# Designing a nanobody against a fibronectin type-III domain

This site asks a binder to cover exposed aromatic and aliphatic side chains while also satisfying a strand's backbone and the charged groups beside it. The target is a fibronectin type-III domain-containing protein from Monodopsidaceae, and the binder is a 122-residue nanobody. All structures and binding effects here are computed predictions, with no experimental measurement behind them.

Target sequence: MTPEVLLPPEEPRFVAAEDTSIRVEWDAVDTLRYRIQYKEYLQSWEEAAQVDVPSGQNRMVAALPDLQPCATYCVRLVAVDEDGLESPPGPEIFVDTQAANCTPKHKKACCIC

Starting nanobody: QVQLVETGGGLVQAGGSLRLSCAASGNISRFAIMGWYRQAPGKQRELVAAIYSDGNTYYADSVQGRFTISRDNAKNAVYLQMNSLTPEDTAVYFCNALRPAIPGGRSYYNYWGQGTQVTVSS

Folding the sequences together gives this model.
Amino acid sequence: MTPEVLLPPEEPRFVAAEDTSIRVEWDAVDTLRYRIQYKEYLQSWEEAAQVDVPSGQNRMVAALPDLQPCATYCVRLVAVDEDGLESPPGPEIFVDTQAANCTPKHKKACCIC
Amino acid sequence: QVQLVETGGGLVQAGGSLRLSCAASGNISRFAIMGWYRQAPGKQRELVAAIYSDGNTYYADSVQGRFTISRDNAKNAVYLQMNSLTPEDTAVYFCNALRPAIPGGRSYYNYWGQGTQVTVSS
Repeated sequence: MTPEVLLPPEEPRFVAAEDTSIRVEWDAVDTLRYRIQYKEYLQSWEEAAQVDVPSGQNRMVAALPDLQPCATYCVRLVAVDEDGLESPPGPEIFVDTQAANCTPKHKKACCIC
Repeated sequence: QVQLVETGGGLVQAGGSLRLSCAASGNISRFAIMGWYRQAPGKQRELVAAIYSDGNTYYADSVQGRFTISRDNAKNAVYLQMNSLTPEDTAVYFCNALRPAIPGGRSYYNYWGQGTQVTVSS
């Protein structure tokens, strides 16, 4: 059996952002696991963090924890097959976190970056 | 739909200079961040320089003092002046632009150009 080439996943979709977390979603392919790689805009990808997501089906949602407030983050997916083979990373998205003192009623005044 | 087109790449001797241009089909005043990235063979694409809507700039350490990013809203273009080039600067250079998806929102529409090759010979 020849090795299968694992295609890069699609870009994740933005769901929500708070001051120290971001939630994203994507459409999962059966039998694949996913890694979410993320970094601040000005960091290199060698400095990036990641979250391992267990396999699931259809729409997947995950939270990126422990982020800096008032920062722009780059987020991309990597697929992982049953044998642990990683895909190339998919396209990245860009998302801002909220300011540290943001509350829902003060949303417009919160991001003083 | 915005399109970005890079020009100005080519072959240059070490120590030489090049100026890259990124022409946008849309009004660049709507972009919060525009930047130049580069990707060398076998490496990941990396941010080289960025310019914010307020005019603030950022440069990667490897190009600080040698490269200058600027923009011209009247010509709808962003530029990268590259001086004192070394073979390590050899890469495909991509223009990137980020526009808020909705006013006051946290996500961006992300636009990439097709890239322009820069080759620095020793």

Numbering runs sequentially along each chain, without an antibody scheme. At the start, binder I33, L47, A50 and Y58 gather around the target's Y41–L42 loop, while CDR3 runs along the target strand bearing F94 and D96. Every substitution is in the binder, and each step is compared with the parent sequence, the best design so far.

## Step 1: P100R

P100, in CDR3, has no lasting contact with the target. With arginine here, predicted binding is stronger, and P100R is carried forward. R100 forms a salt bridge with target D96, which probably explains the gain.

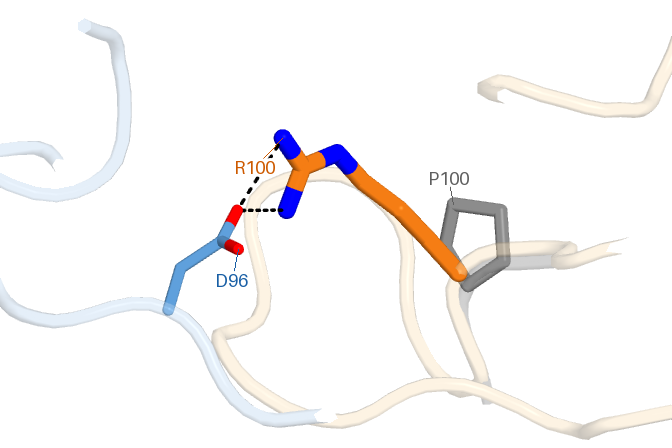
P100R beside target D96, with the old side chain gray, the new one orange and the target blue. The close-ups each come from a single predicted structure, whose polar contacts are dashed; some don't hold up in repeat predictions, and the text doesn't count them.

## Step 2: G104L + R106T + N110M

In CDR3, G104 makes no stable contact and N110 rests on target F94. R106 lies against target F14, A17, D96 and Q98 and hydrogen-bonds to the backbone of D96 and T97. Predicted binding is much weaker. The nanobody docks differently, with T106 at target A49 and Q50 and M110 at target D52, V53, P54 and A62. No single substitution can be blamed from this step.

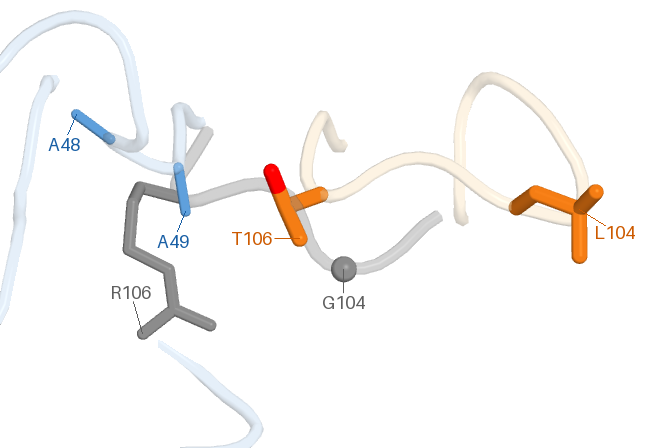
R106T and G104L near target A48 and A49, with the old binder laid onto the new pose.

## Step 3: Y58I

Y58, in CDR2, leans on target L42. The substitution leaves predicted binding weaker. I58 touches target Y41 instead, and that contact may not repay the loss of the ring against L42.

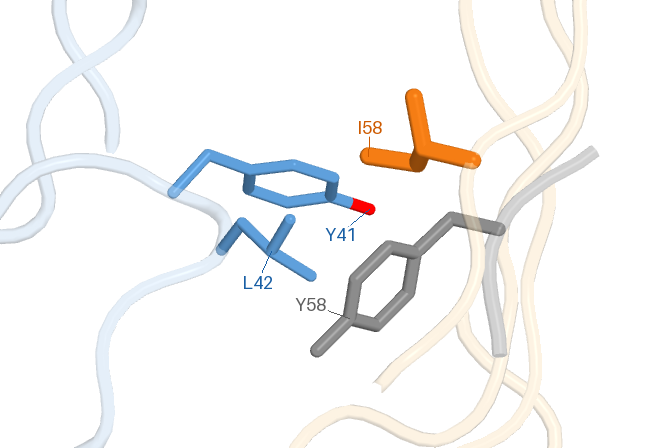
Y58I with target Y41 and L42.

## Step 4: Y52M + G104L + Y108R

Y52, in CDR2, grazes target Y41 and L42, and G104 is free. Y108, in CDR3, pairs backbones with target F94, covers F94 and D96, and hydrogen-bonds to D96. Predicted binding is far weaker. The pose shifts, M52 loses contact and L104 reaches the target's C-terminal tail. R108 gains a hydrogen bond to target T72 and a salt bridge with D96, but R100 loses its own bridge, so the new charge may merely displace the old.

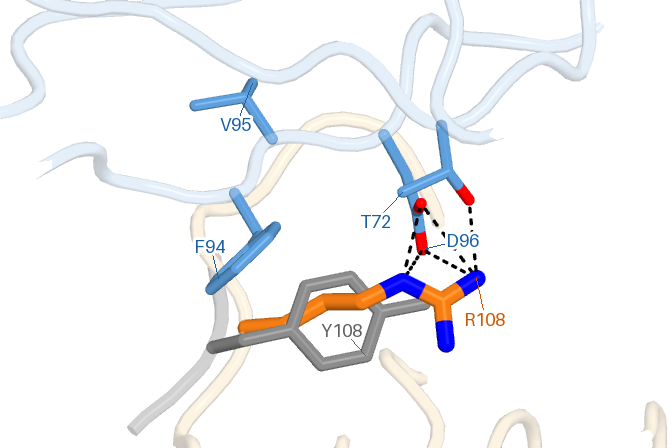
Y108R with target T72, F94, V95 and D96.

## Step 5: G104L

Alone this time, leucine replaces the CDR3 glycine that has no steady partner. Predicted binding is again much weaker, although L104 touches target I112. Perhaps the loop needs a backbone shape that glycine adopts easily. This substitution could account for much of the loss in steps 2 and 4.

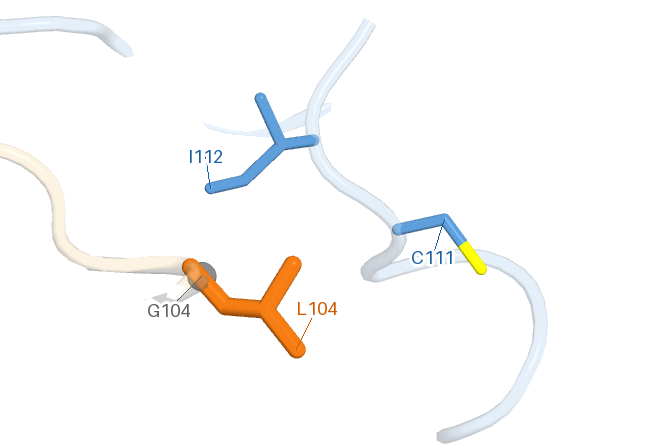
G104L near target C111 and I112.

## Step 6: D54N

D54, in CDR2, sits clear of the target. Predicted binding is essentially unchanged, and the parent sequence stays. N54 also has no partner, so the charge here seems to matter little.

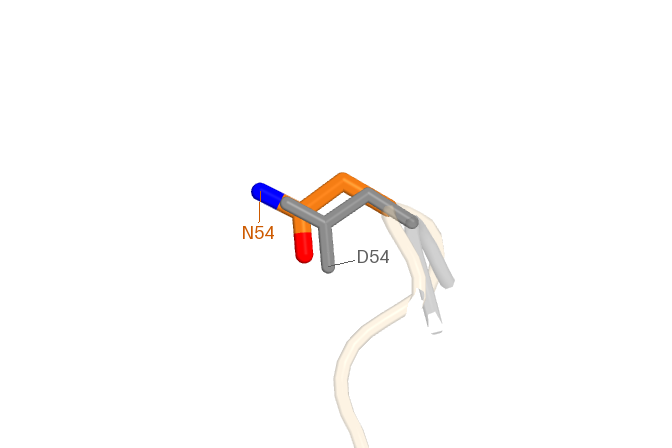
D54N, with no target residue close enough to be drawn.

## Step 7: R30I + L98V + Y108N

R30, in CDR1, makes no stable contact, while L98 and Y108 in CDR3 both lie on target F94. Predicted binding is far weaker, and no reliable pose emerges. Shrinking two side chains that cover F94 is a plausible cause, though neither is isolated.

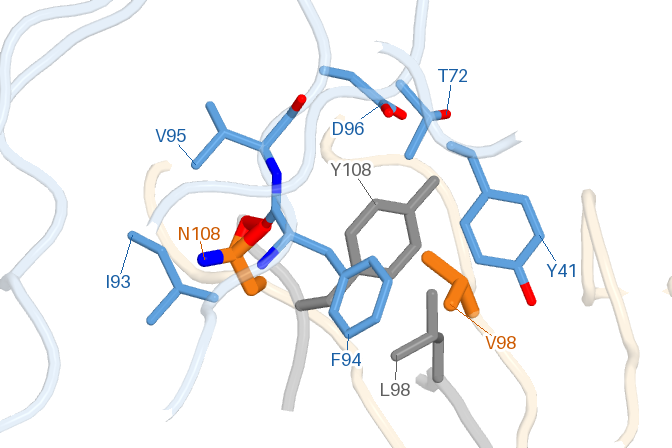
Y108N and L98V with target Y41, F94 and D96.

## Step 8: N96D

Binder N96, in CDR3, has no steady target contact. With aspartate, predicted binding becomes much weaker. The new side chain hydrogen-bonds to target Y41 and binder L98 also meets that ring, but binder A50 leaves it and binder Q44 loses its hydrogen bond to target R76. A charge beside a hydrophobic patch may be costly to bury.

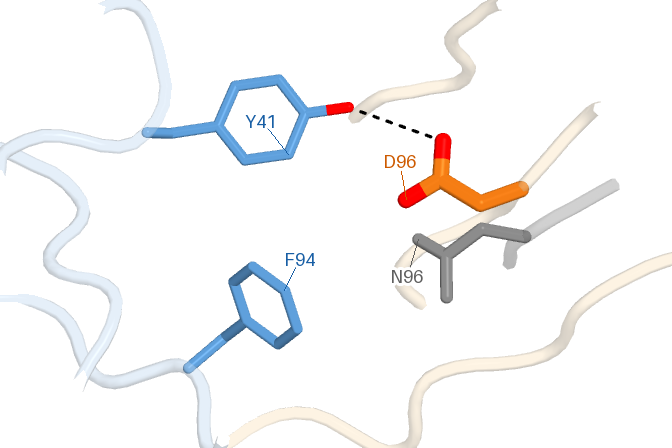
N96D with target Y41 and F94.

## Step 9: I33L + Y58F + L98A

I33, in CDR1, touches target Y41, Y58 touches target L42, and L98 touches target F94. Together the substitutions make predicted binding far weaker. All three positions keep their partners, while binder Y37 gains a hydrogen bond to Y41 and binder N96 meets F94. Alanine may cover F94 poorly, but the contacts do not settle the cause.

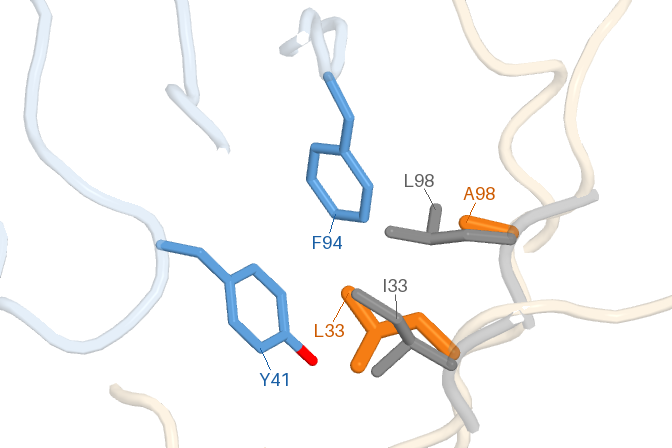
I33L and L98A with target Y41 and F94.

## Step 10: N96Y + G104Q + N110D

Of these CDR3 residues, only N110 has a steady partner, target F94. Predicted binding is much weaker, with no dependable model of the complex. Losing the glycine, adding bulk at 96 and placing an acid near target E92 could each contribute.

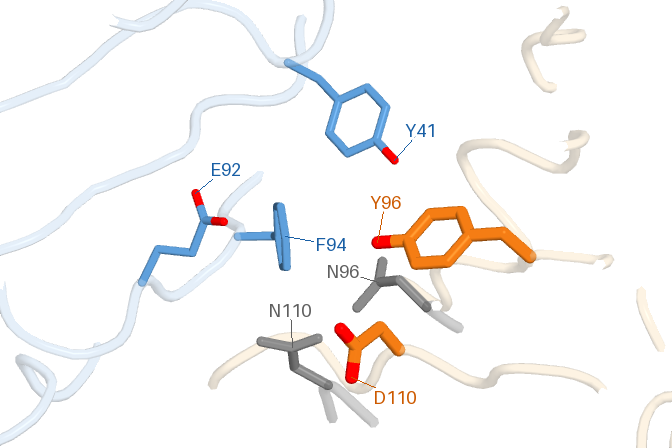
N110D and N96Y with target Y41, E92 and F94.

## Step 11: Y58I + S107A + N110S

Y58 rests on target L42, and in CDR3 S107 rests on target F14 and N110 on target F94. Predicted binding is stronger, and all three substitutions join the parent sequence. I58 meets target Y41, while A107 and S110 keep their aromatic partners. In the framework, Q44 now touches target W45 and W112 reaches F94.

Since Y58I alone weakened predicted binding, the gain probably comes from the CDR3 substitutions or from the combination. Alanine may suit the F14 ring, and a smaller residue at 110 may let W112 approach.

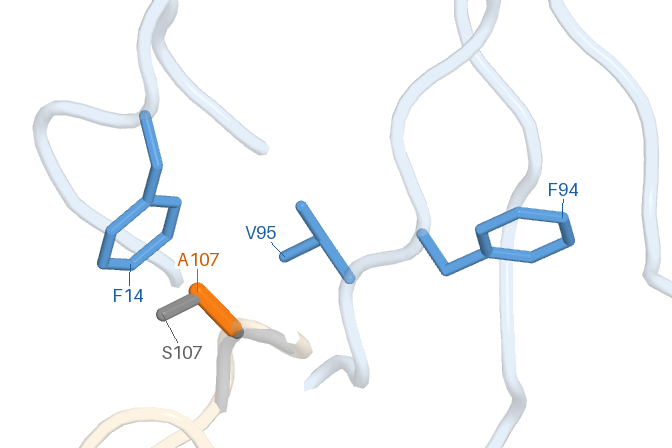
S107A with target F14, F94 and V95.

## Step 12: Y59W + R106K + Y108K

Y59, in CDR2, only brushes target L42, whereas R106 and Y108 hold CDR3 along the target's F94–D96 strand. Predicted binding is far weaker, and the complex cannot be modelled with confidence. Losing the Y108 ring is a suspect, as in steps 4 and 7, but it never changes alone.

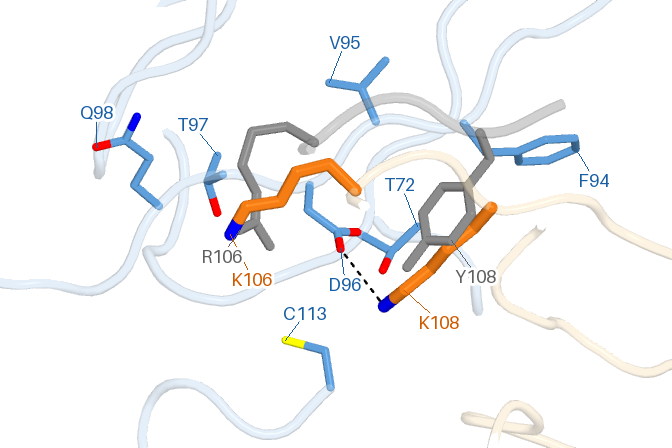
R106K and Y108K with target F94, D96, T97 and Q98.

## Step 13: Y59D

Aspartate now replaces the same tyrosine at the edge of target L42. Predicted binding is stronger, and Y59D is kept. D59 makes just as marginal a contact, so the contacts do not explain the gain.

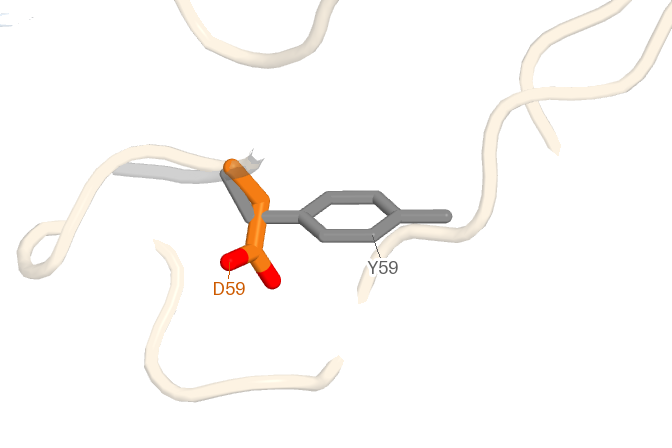
Y59D, with no target residue near enough to be drawn.

## Step 14: I33L + Y52F + R106K

I33 sits against target Y41, Y52 skims it, and R106 spans target F14, A17, D96 and Q98. Predicted binding turns out much weaker. K106 keeps those contacts but loses the hydrogen bond to the target T97 backbone. L33 and F52 reach target I112, and binder Y37 engages Y41. As in step 9, which shares I33L, the fit around Y41 may be disturbed.

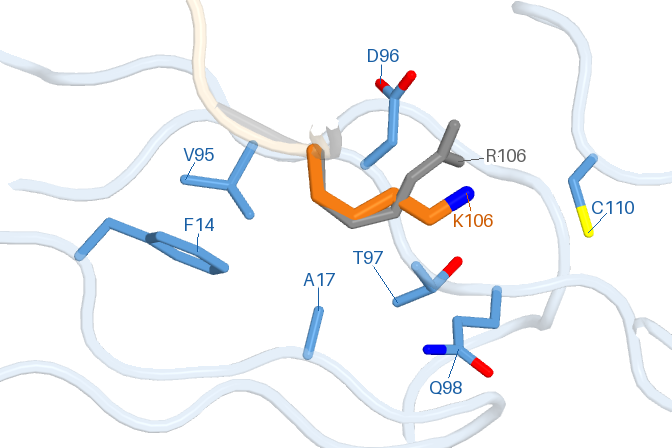
R106K with target F14, A17, D96, T97 and Q98.

## Step 15: L98F

L98 lies against target F94. With phenylalanine, predicted binding is far weaker and no trustworthy pose is found. The ring is probably too bulky or rigid for this space. Smaller residues also fared poorly, though only alongside other substitutions, which suggests that leucine is a close fit.

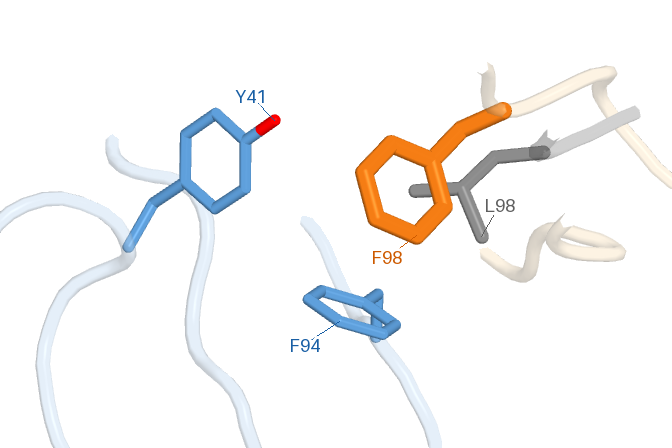
L98F with target Y41 and F94.

## Step 16: R106Y

R106 covers target F14, A17, D96 and Q98, with hydrogen bonds to the D96 and T97 backbone. Predicted binding stays about level, so arginine is retained. Y106 covers the same residues, keeps the backbone pairing with D96, and rests against T97 without the hydrogen bond. Broad coverage appears to matter more than charge here.

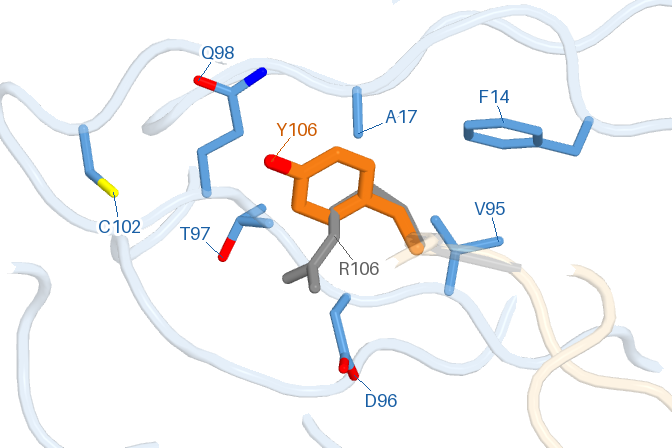
R106Y with target F14, A17, D96, T97 and Q98.

## Step 17: A50V

A50, in CDR2, touches target Y41. Adding two methyl groups makes predicted binding much weaker. V50 still touches Y41, but binder I58 loses that ring, binder Y37 engages it, and binder Q44 leaves target W45. Valine likely crowds the pocket and rearranges its neighbors.

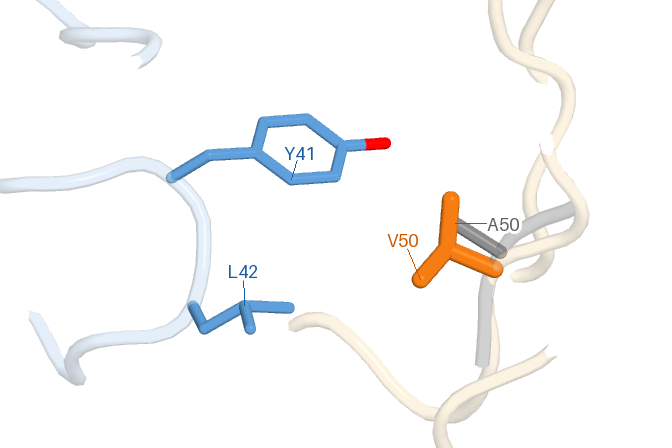
A50V with target Y41 and L42.

## Step 18: A32N + I58Q + R106G

A32, in CDR1, has no steady contact, I58 now touches both target Y41 and L42, and R106 covers the patch around target F14. Predicted binding is weaker. N32 finds no partner, Q58 keeps only L42, and binder Q44 loses target W45. G106 retains just the backbone pairing with target D96. Reduced coverage of both patches is the likely cost.

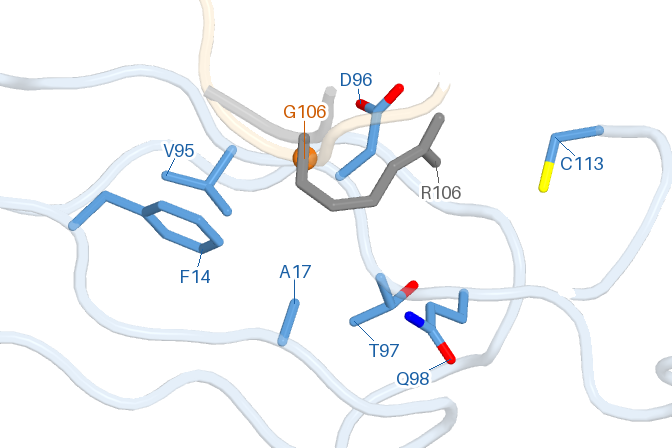
R106G with target F14, A17, D96, T97 and Q98.

## The resulting design

The best design is that of step 13, carrying Y58I + Y59D + P100R + S107A + N110S. Its predicted binding is far stronger than that of the starting nanobody, and its interface is modelled with confidence.

Final nanobody: QVQLVETGGGLVQAGGSLRLSCAASGNISRFAIMGWYRQAPGKQRELVAAIYSDGNTIDADSVQGRFTISRDNAKNAVYLQMNSLTPEDTAVYFCNALRRAIPGGRAYYSYWGQGTQVTVSS

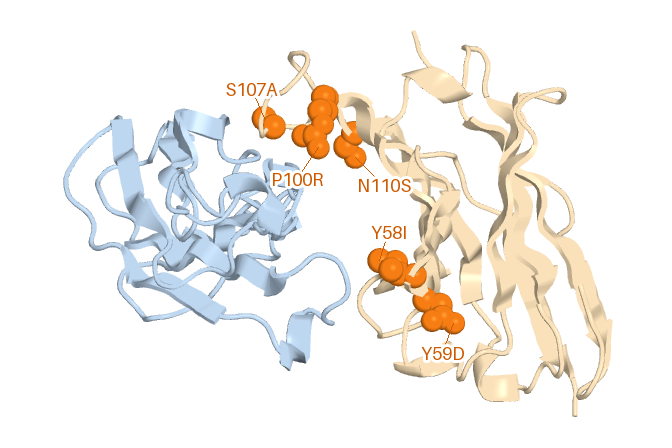
The final complex, with the target pale blue, the binder pale orange and side chains that differ from the start as orange spheres.

## What this target wants

Along the target's F94–D96 strand, the predictions favor backbone pairing through binder positions 106 and 108, with R100 meeting the charge of D96. Target F94 is covered by binder L98, Y108, S110 and W112. Near target F14, they favor a large side chain at 106, arginine or tyrosine, with alanine at 107 in the best combination.

Around target Y41 and L42, they favor a snug hydrophobic pocket of binder I33, L47, A50 and I58, although I58 is supported only alongside A107 and S110. Binder Q44 adds contacts with target W45 and R76, and aspartate is preferred to tyrosine at binder position 59.

The predictions argue against extra bulk at binder positions 50 and 98, an acid at binder position 96, and replacing G104. Replacing I33 or Y108 also looks risky, though neither was changed alone. A new hydrogen bond to target Y41 is no sign of progress, since every variant that gains one has much weaker predicted binding.